# Tuning a minibinder against an SRPBCC family protein

The target is an SRPBCC family protein from Actinomycetota.

Target sequence: MDVEASMQAPCTPDRLFGFVDELTDYPSWMPLAHRVVTADPEPDGRPVWEVELRARLGPFARSKRLRMVRTLHEPDGSSGGRVRYERAERDGRSHSPWVLDAVVVADDGGSRLDMALHYGGALWTGGVMEKVLADQIVAGRERLLELVR

Starting binder sequence: DEEAIERAIEAFVRALESREGLPAAGRVAERFLRDSSPETAERFARRSALFGYLYGEPNDDDTFERVPQ

In silico complex, binder last:
């Protein structure tokens, strides 16, 4: 399952990239990312986070924990940059893939963020889950615009 | 009808916690989607699909709790 979203922001590309280049910043604007904490890096030095995804339905809440590694990091200074985070668990079991890709570029006097989320879960929903994830990204976009003003 | 959606969400969550798990929750969702108006069915699916879809996978260490209203 792949969800894509874009936004334009009236800020510099490096400022916008700063909000997506560090996973511990995501809870401030991405509703699905409830809590993010730094974890021990990979042996090769790539940074790692433990991410708690949380949803509430009426009187109930559920959380899922993902171990995410920054697998691509290409900052481009005043021109923005690119970053990718991928799920990599260490429990020896098979898990559904999660891949988050973000690209920030200069655009018409400001900047543009292009985000792509890949989730490899197998549960059939008839397209409903794609809509729900897109709505979460749209809500995150709106909140991020408030932060960069 | 918001009350009908809340009852359906509760039934979905209880089915997800049963020994059968996701298959049982899926049947609850399909029945509610079939028997509801399109608008009501979409609201339920948006709420329950995120909750069930992301948190019902084997091998994941998911948590579940009742929270204060």
């Amino acid at each position: 399952m792949d969800v894509e979203a874009s936004m334009q922001a009236p800020c510099t590309p490096d400022r916008l990239f700063g909000f997506v280049d560090e996973l511990t910043d995501y809870p401030s604007w991405m509703p699905l990312a409830h809590r993010v904490v730094t974890a021990d890096p990979e042996p090769d030095g790539r940074p790692v986070w433990e991410v708690e995804l949380r949803a509430r339905l009426g009187p109930f809440a559920r959380s899922k924990r993902l171990r995410m590694v920054r697998t691509l990091h290409e900052p481009d200074g005043s021109s923005g940059g690119r970053v990718r985070y991928e799920r990599a668990e260490r429990d020896g079991r098979s898990h559904s893939p999660w891949v988050l890709d973000a690209v920030v570029v200069a655009d018409d006097g400001g900047s543009r963020l292009d985000m792509a989320l890949h989730y490899g879960g197998a549960l059939w929903t008839g397209g409903v889950m794609e809509k729900v994830l897109a709505d979460q990204i749209v809500a995150g976009r709106e909140r991020l615009l408030e932060l960069v003003r | 009808d918001e009350e009908a959606i809340e009852r359906a969400i509760e039934a979905f969550v209880r089915a997800l916690e049963s020994r059968e798990g996701l298959p049982a929750a899926g049947r609850v969702a399909e029945r509610f989607l079939r028997d509801s108006s399109p608008e009501t069915a979409e609201r339920f699916a948006r709420r329950s699909a995120l909750f069930g879809y992301l948190y019902g996978e084997p091998n994941d260490d998911d948590t579940f709790e009742r929270v204060p209203q």

Every structure and outcome here is computed by a prediction model, and none has been confirmed by experiment.

## Trial 1: F51L, E57D, N59D

With F51L in the binder's third helix and E57D and N59D in the following loop, predicted affinity is lower than for the starting design. The mutations remove an aromatic ring, shorten one acid and add another. The model cannot place either binder reliably, so contacts offer no explanation. The start remains the current lead.

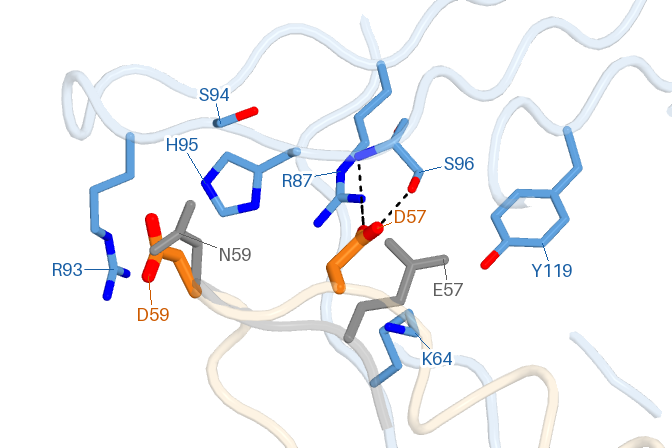
E57D and N59D near target Lys64, Arg93 and Ser96, with old side chains in gray, new ones in orange and target residues in blue. Here and below, any dashes link polar atoms that lie close in one sampled model; the description keeps to bonds found in a majority of the models.

## Trial 2: L16I, N59S, D62I, E65N

Combining L16I in the first helix, N59S in the loop, and D62I and E65N in the strand makes the design less likely to bind, by the model. The strand gives up two negative charges, but with the binding mode still unresolved, their role is unknown. All four mutations are dropped.

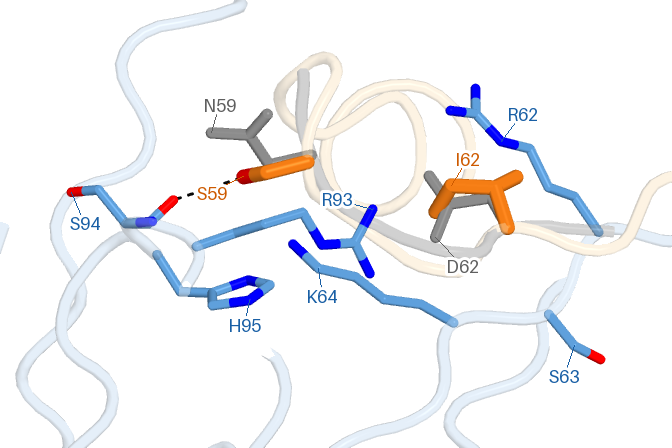
N59S and D62I beside target Arg62, Lys64 and Arg93.

## Trial 3: G26R, Y53F

G26R changes the second helix and Y53F the third, and predicted affinity is higher. The binder now takes a defined position. Its Arg26 lies against target Trp124, offering the ring a long side chain that glycine lacks. Binder Phe53 settles among target Trp98, Tyr119, Leu123, Met129 and Leu133, a largely hydrophobic pocket that suits an aromatic ring. Neither mutation can be credited alone, and both enter the current lead.

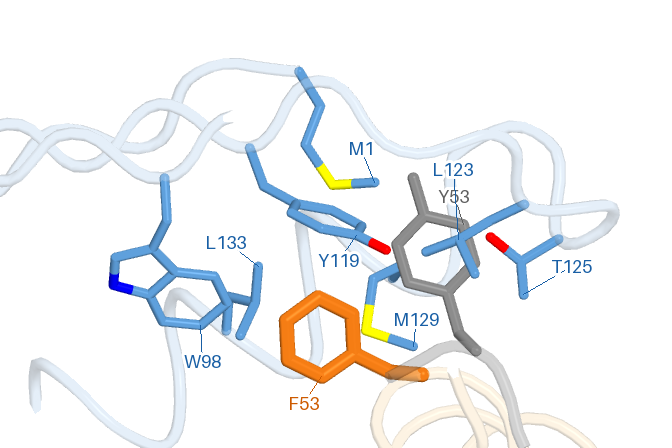
Y53F among target Trp98, Tyr119, Leu123, Met129 and Leu133.

## Trial 4: F12I, F51Y, E57D

After F12I, F51Y and E57D, predicted affinity is lower. In the current lead, binder Phe12 touches target Trp124, binder Phe51 rests on target Leu57, Phe60, Ala61 and Arg62, and binder Glu57 only grazes the surface. The variant has no dependable placement and is discarded. Disturbing either aromatic contact could be responsible.

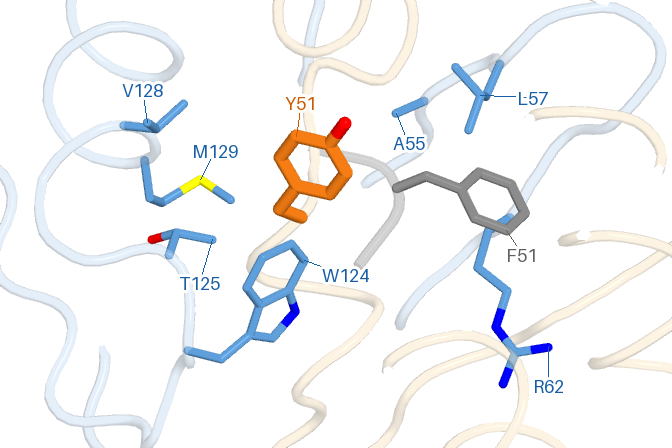
F51Y, laid onto the earlier design's pose, near target Ala55, Leu57 and Arg62.

## Trial 5: E20D, S48V, D62T, F64L

A design carrying E20D, S48V, D62T and F64L is more likely to bind, by the model. In the third helix, binder Val48 meets target Leu57 with a nonpolar surface, where serine hardly reached. Binder Thr62 gives up the aspartate's salt bridges to target Arg62 and Lys64, but hydrogen-bonds to the first and leans on the second. Binder Leu64 keeps the contact with target Phe60, while position 20 stays off the interface.

Two hydrogen bonds from the binder's loop also disappear, so better nonpolar packing may be outweighing polar losses. All four mutations carry forward.

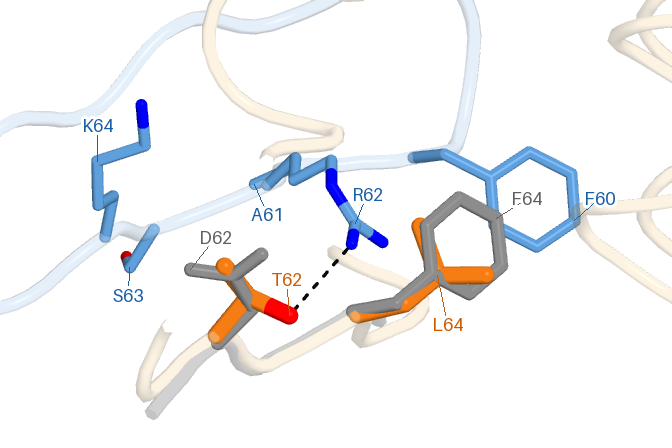
D62T and F64L alongside target Phe60, Arg62 and Lys64.

## Trial 6: I9S, F51Q, Y55K

Next come I9S, F51Q and Y55K, which together give higher predicted affinity. Binder Gln51 trades the phenylalanine's broad packing for hydrogen bonds to target Arg62 and the backbone of target Ala55, while still touching target Leu57. Binder Ser9 also reaches that leucine, whereas isoleucine had no lasting contact.

Binder Lys55 puts a positive charge close to target Arg62, normally a cost, but binder Glu17 gains a salt bridge to the same arginine. The new polar network plausibly pays for the repulsion. This becomes the current lead.

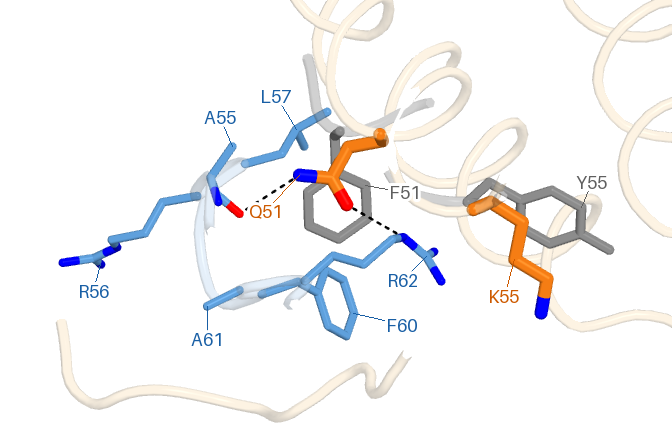
F51Q and Y55K with target Ala55, Leu57 and Arg62.

## Trial 7: A45W, L50V, G52I, E57F

A45W, L50V, G52I and E57F leave predicted affinity far lower. Beforehand, binder Ala45 sits against target Val128, binder Leu50 against target Ala55 and Val132, and binder Gly52 just beside target Trp124, while binder Glu57 hydrogen-bonds to target Ser96. Afterwards the model finds no reliable arrangement. Three bulkier side chains and a shortened leucine probably spoil the fit, and none is kept.

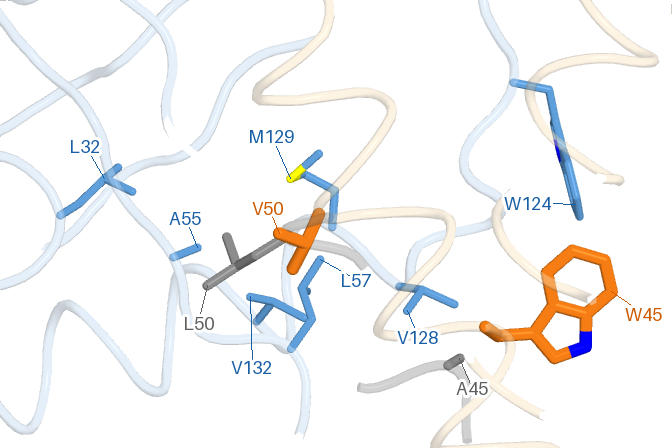
L50V and A45W near target Ala55, Val128 and Val132.

## Trial 8: L64V, R66V

Two strand mutations, L64V and R66V, make the design far less likely to bind, by the model. Binder Leu64 and Arg66 together cover target Pro59, Phe60 and Arg62, and with valines the whole binder's placement becomes uncertain. Valine generally suits strands, but it may be too short to reach this target loop. The current lead stands.

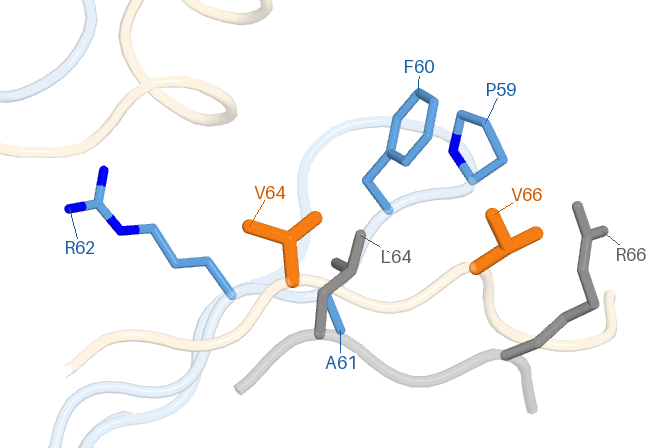
L64V and R66V beside target Pro59, Phe60 and Arg62.

## Trial 9: L33R, G52A

With L33R and G52A, predicted affinity is higher. Binder Ala52 adds a methyl group that rests on target Trp124, which glycine only brushed, and alanine also favors a helix. Binder position 33, in the second helix, has no consistent target contact as either residue. The contacts point toward Ala52, though the trial does not separate the two. Both join the current lead.

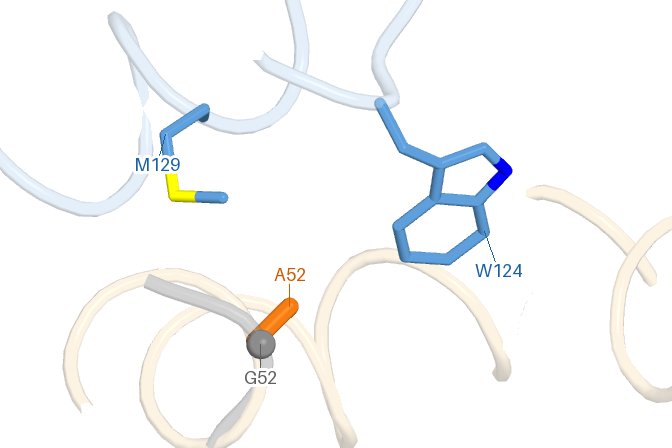
G52A next to target Trp124 and Met129.

## Trial 10: V13L, L54T

Pairing V13L with L54T gives lower predicted affinity. Binder Leu54 spans target Leu53, Arg54, Ala55, Arg62 and Lys64, whereas the smaller, more polar threonine retains only Arg62. Binder residue 13 shifts from target Phe60 to Leu57, and binder Ala52 loses target Trp124. The shrunken footprint at position 54 is a likely cause, and the pair is set aside.

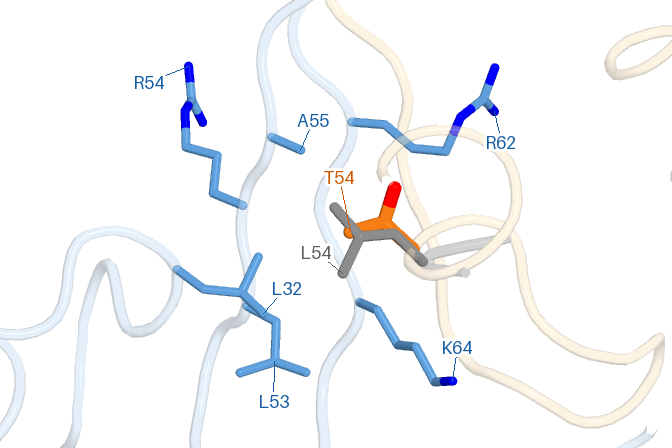
L54T among target Leu53, Arg54, Ala55, Arg62 and Lys64.

## Trial 11: A29G, L50S

Trimming two side chains through A29G and L50S makes the design far less likely to bind, by the model. Binder Gly29 loses the alanine's contact with target Trp124, as does binder Phe12. Binder Ser50 only skims target Ala55 and Val132, where leucine pressed against both and reached target Gln136. Two hydrophobic patches thin out at once, which may explain the size of the drop. Neither mutation stays.

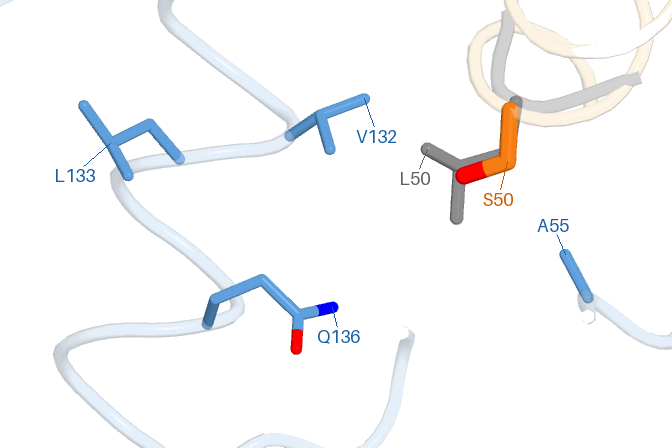
L50S facing target Ala55, Val132 and Gln136.

## Trial 12: I5E

The single mutation I5E, in the first helix, yields higher predicted affinity. Neither isoleucine nor glutamate holds a target contact here, so the effect appears indirect. Glutamate tends to stabilize the start of a helix, which might help.

Elsewhere, binder Glu6 reaches target Gly58, binder Ala49 takes over from Ala45 against target Val128, and binder Phe53 gains a backbone hydrogen bond to target Lys64. The variant becomes the current lead.

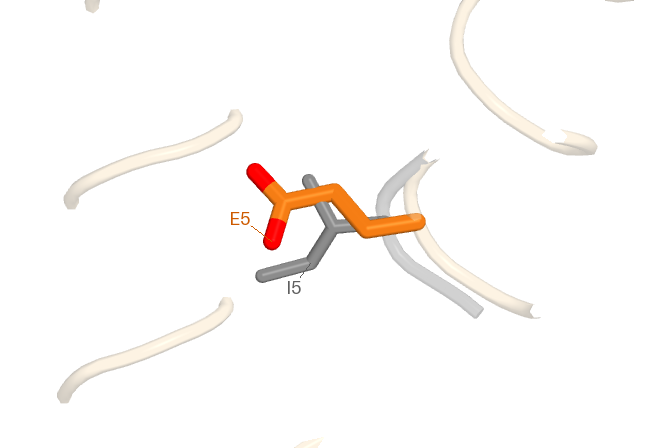
I5E, with the old binder laid onto the new pose and no target residue close enough to draw.

## Trial 13: L22Y, A45L, F53L

When L22Y, A45L and F53L go in together, predicted affinity is lower. Binder Leu53 still touches target Trp98, Tyr119 and Met129 but misses Leu123 and Leu133, suggesting that it fills the pocket less well than a ring. Binder Tyr22 picks up target Leu123 alongside Trp124, and binder Leu45 only grazes target Val128, as alanine did. The current lead is retained.

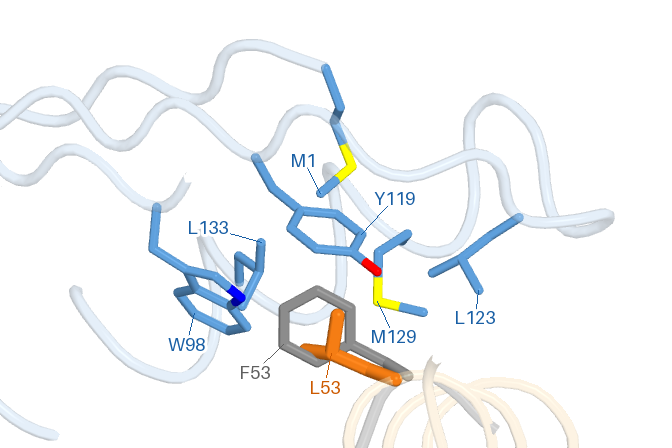
F53L surrounded by target Trp98, Tyr119, Leu123, Met129 and Leu133.

## Trial 14: L64Y

On its own, L64Y makes the design less likely to bind, by the model. Binder Tyr64 touches target Phe60 and Arg62 just as leucine does, so local contacts do not explain the result. The larger ring may nudge the binder, since its Arg46 loses target Val132 and its Phe53 loses target Tyr119. Leucine stays.

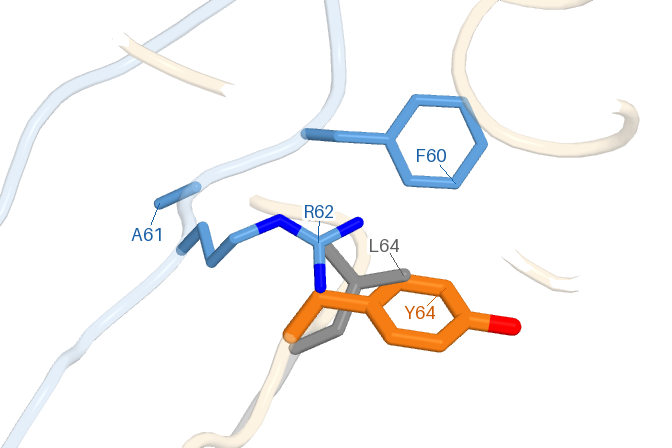
L64Y against target Phe60, Ala61 and Arg62.

## Trial 15: L50S

L50S returns without A29G, and predicted affinity is lower. Binder Leu50 fills the space between target Leu32, Ala55 and Val132, while serine makes only glancing contact with the last two. New polar contacts elsewhere, including a salt bridge from binder Glu42 to target Lys131, do not make up the difference. This isolates the value of Leu50, most likely its hydrophobic bulk, and it is kept.

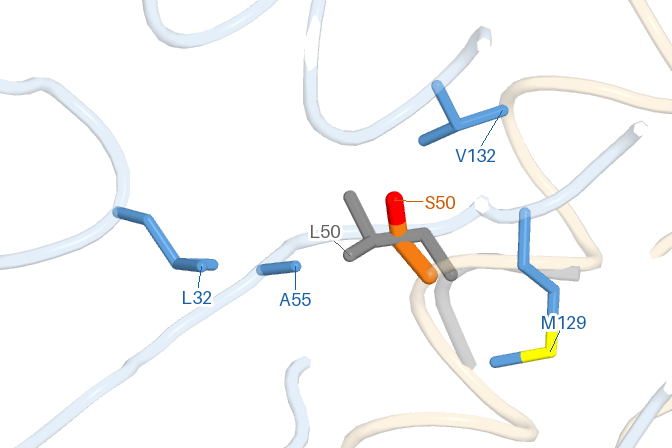
L50S near target Leu32, Ala55 and Val132.

## Trial 16: F53Y

F53Y restores the starting residue, and predicted affinity is essentially unchanged. Binder Tyr53 occupies the same pocket, gaining a hydrogen bond to target Trp98 and losing touch with target Leu133. Either ring seems acceptable, which hints that G26R mattered more in trial 3, although the surrounding design has since changed. The current lead keeps Phe53.

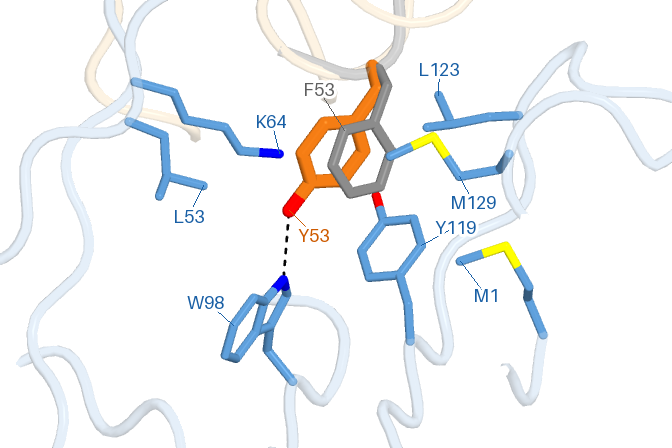
F53Y among target Trp98, Tyr119, Leu123 and Met129.

## Trial 17: E6D, R26E, L64F

With E6D, R26E and L64F, the design is less likely to bind, by the model. The shorter binder Asp6 no longer reaches target Gly58, and binder Ala49 loses target Val128. Binder Glu26 still lies on target Trp124, though an acid generally suits an aromatic face less well than arginine. Binder Phe64 keeps the leucine's partners, as tyrosine did. Any of the three could contribute, and none is adopted.

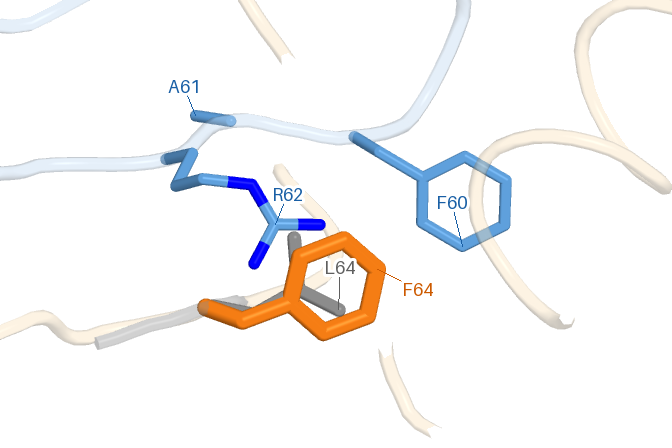
L64F beside target Phe60, Ala61 and Arg62.

## The best design

The best design is the one from trial 12, with far higher predicted affinity than the start and a confidently modelled interface. It carries I5E, I9S, E20D, G26R, L33R, S48V, F51Q, G52A, Y53F, Y55K, D62T and F64L.

Final binder sequence: DEEAEERASEAFVRALESRDGLPAARRVAERFRRDSSPETAERFARRVALQAFLKGEPNDDTTLERVPQ

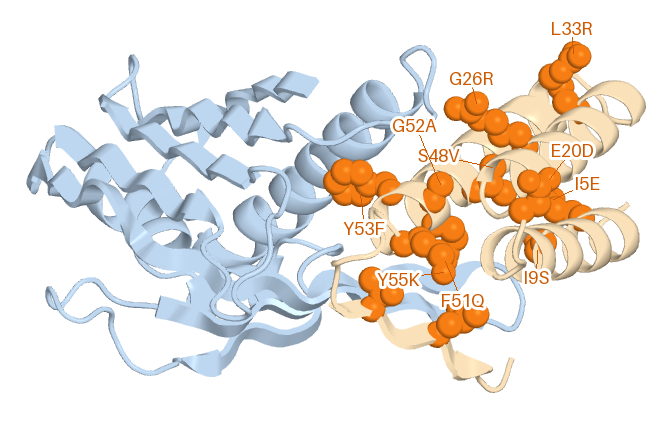
The whole final complex, with the target in pale blue, the binder in pale orange and side chains that differ from the start as orange spheres.

## What this target wants from a binder

The predictions favor a third helix with a hydrophobic face: leucine at binder position 50 against target Leu32, Ala55 and Val132, phenylalanine or tyrosine at 53 in the pocket by target Trp98, and probably leucine at 54. Binder Gln51 adds hydrogen bonds to target Ala55 and Arg62, while binder Leu22, Arg26, Val48 and Ala52 surround target Trp124, though support for these comes from combined mutations.

The binder's strand pairs backbone to backbone with the target between Pro59 and Arg65. Binder Asp60, Asp61 and Glu65 form salt bridges with nearby basic residues, and at binder position 64 the model prefers leucine to tyrosine.

The model disfavors serine at binder position 50. With less certainty, it also argues against shrinking positions 29, 53 or 54, crowding 45 and 52 with bulky side chains, and placing valines at 64 and 66.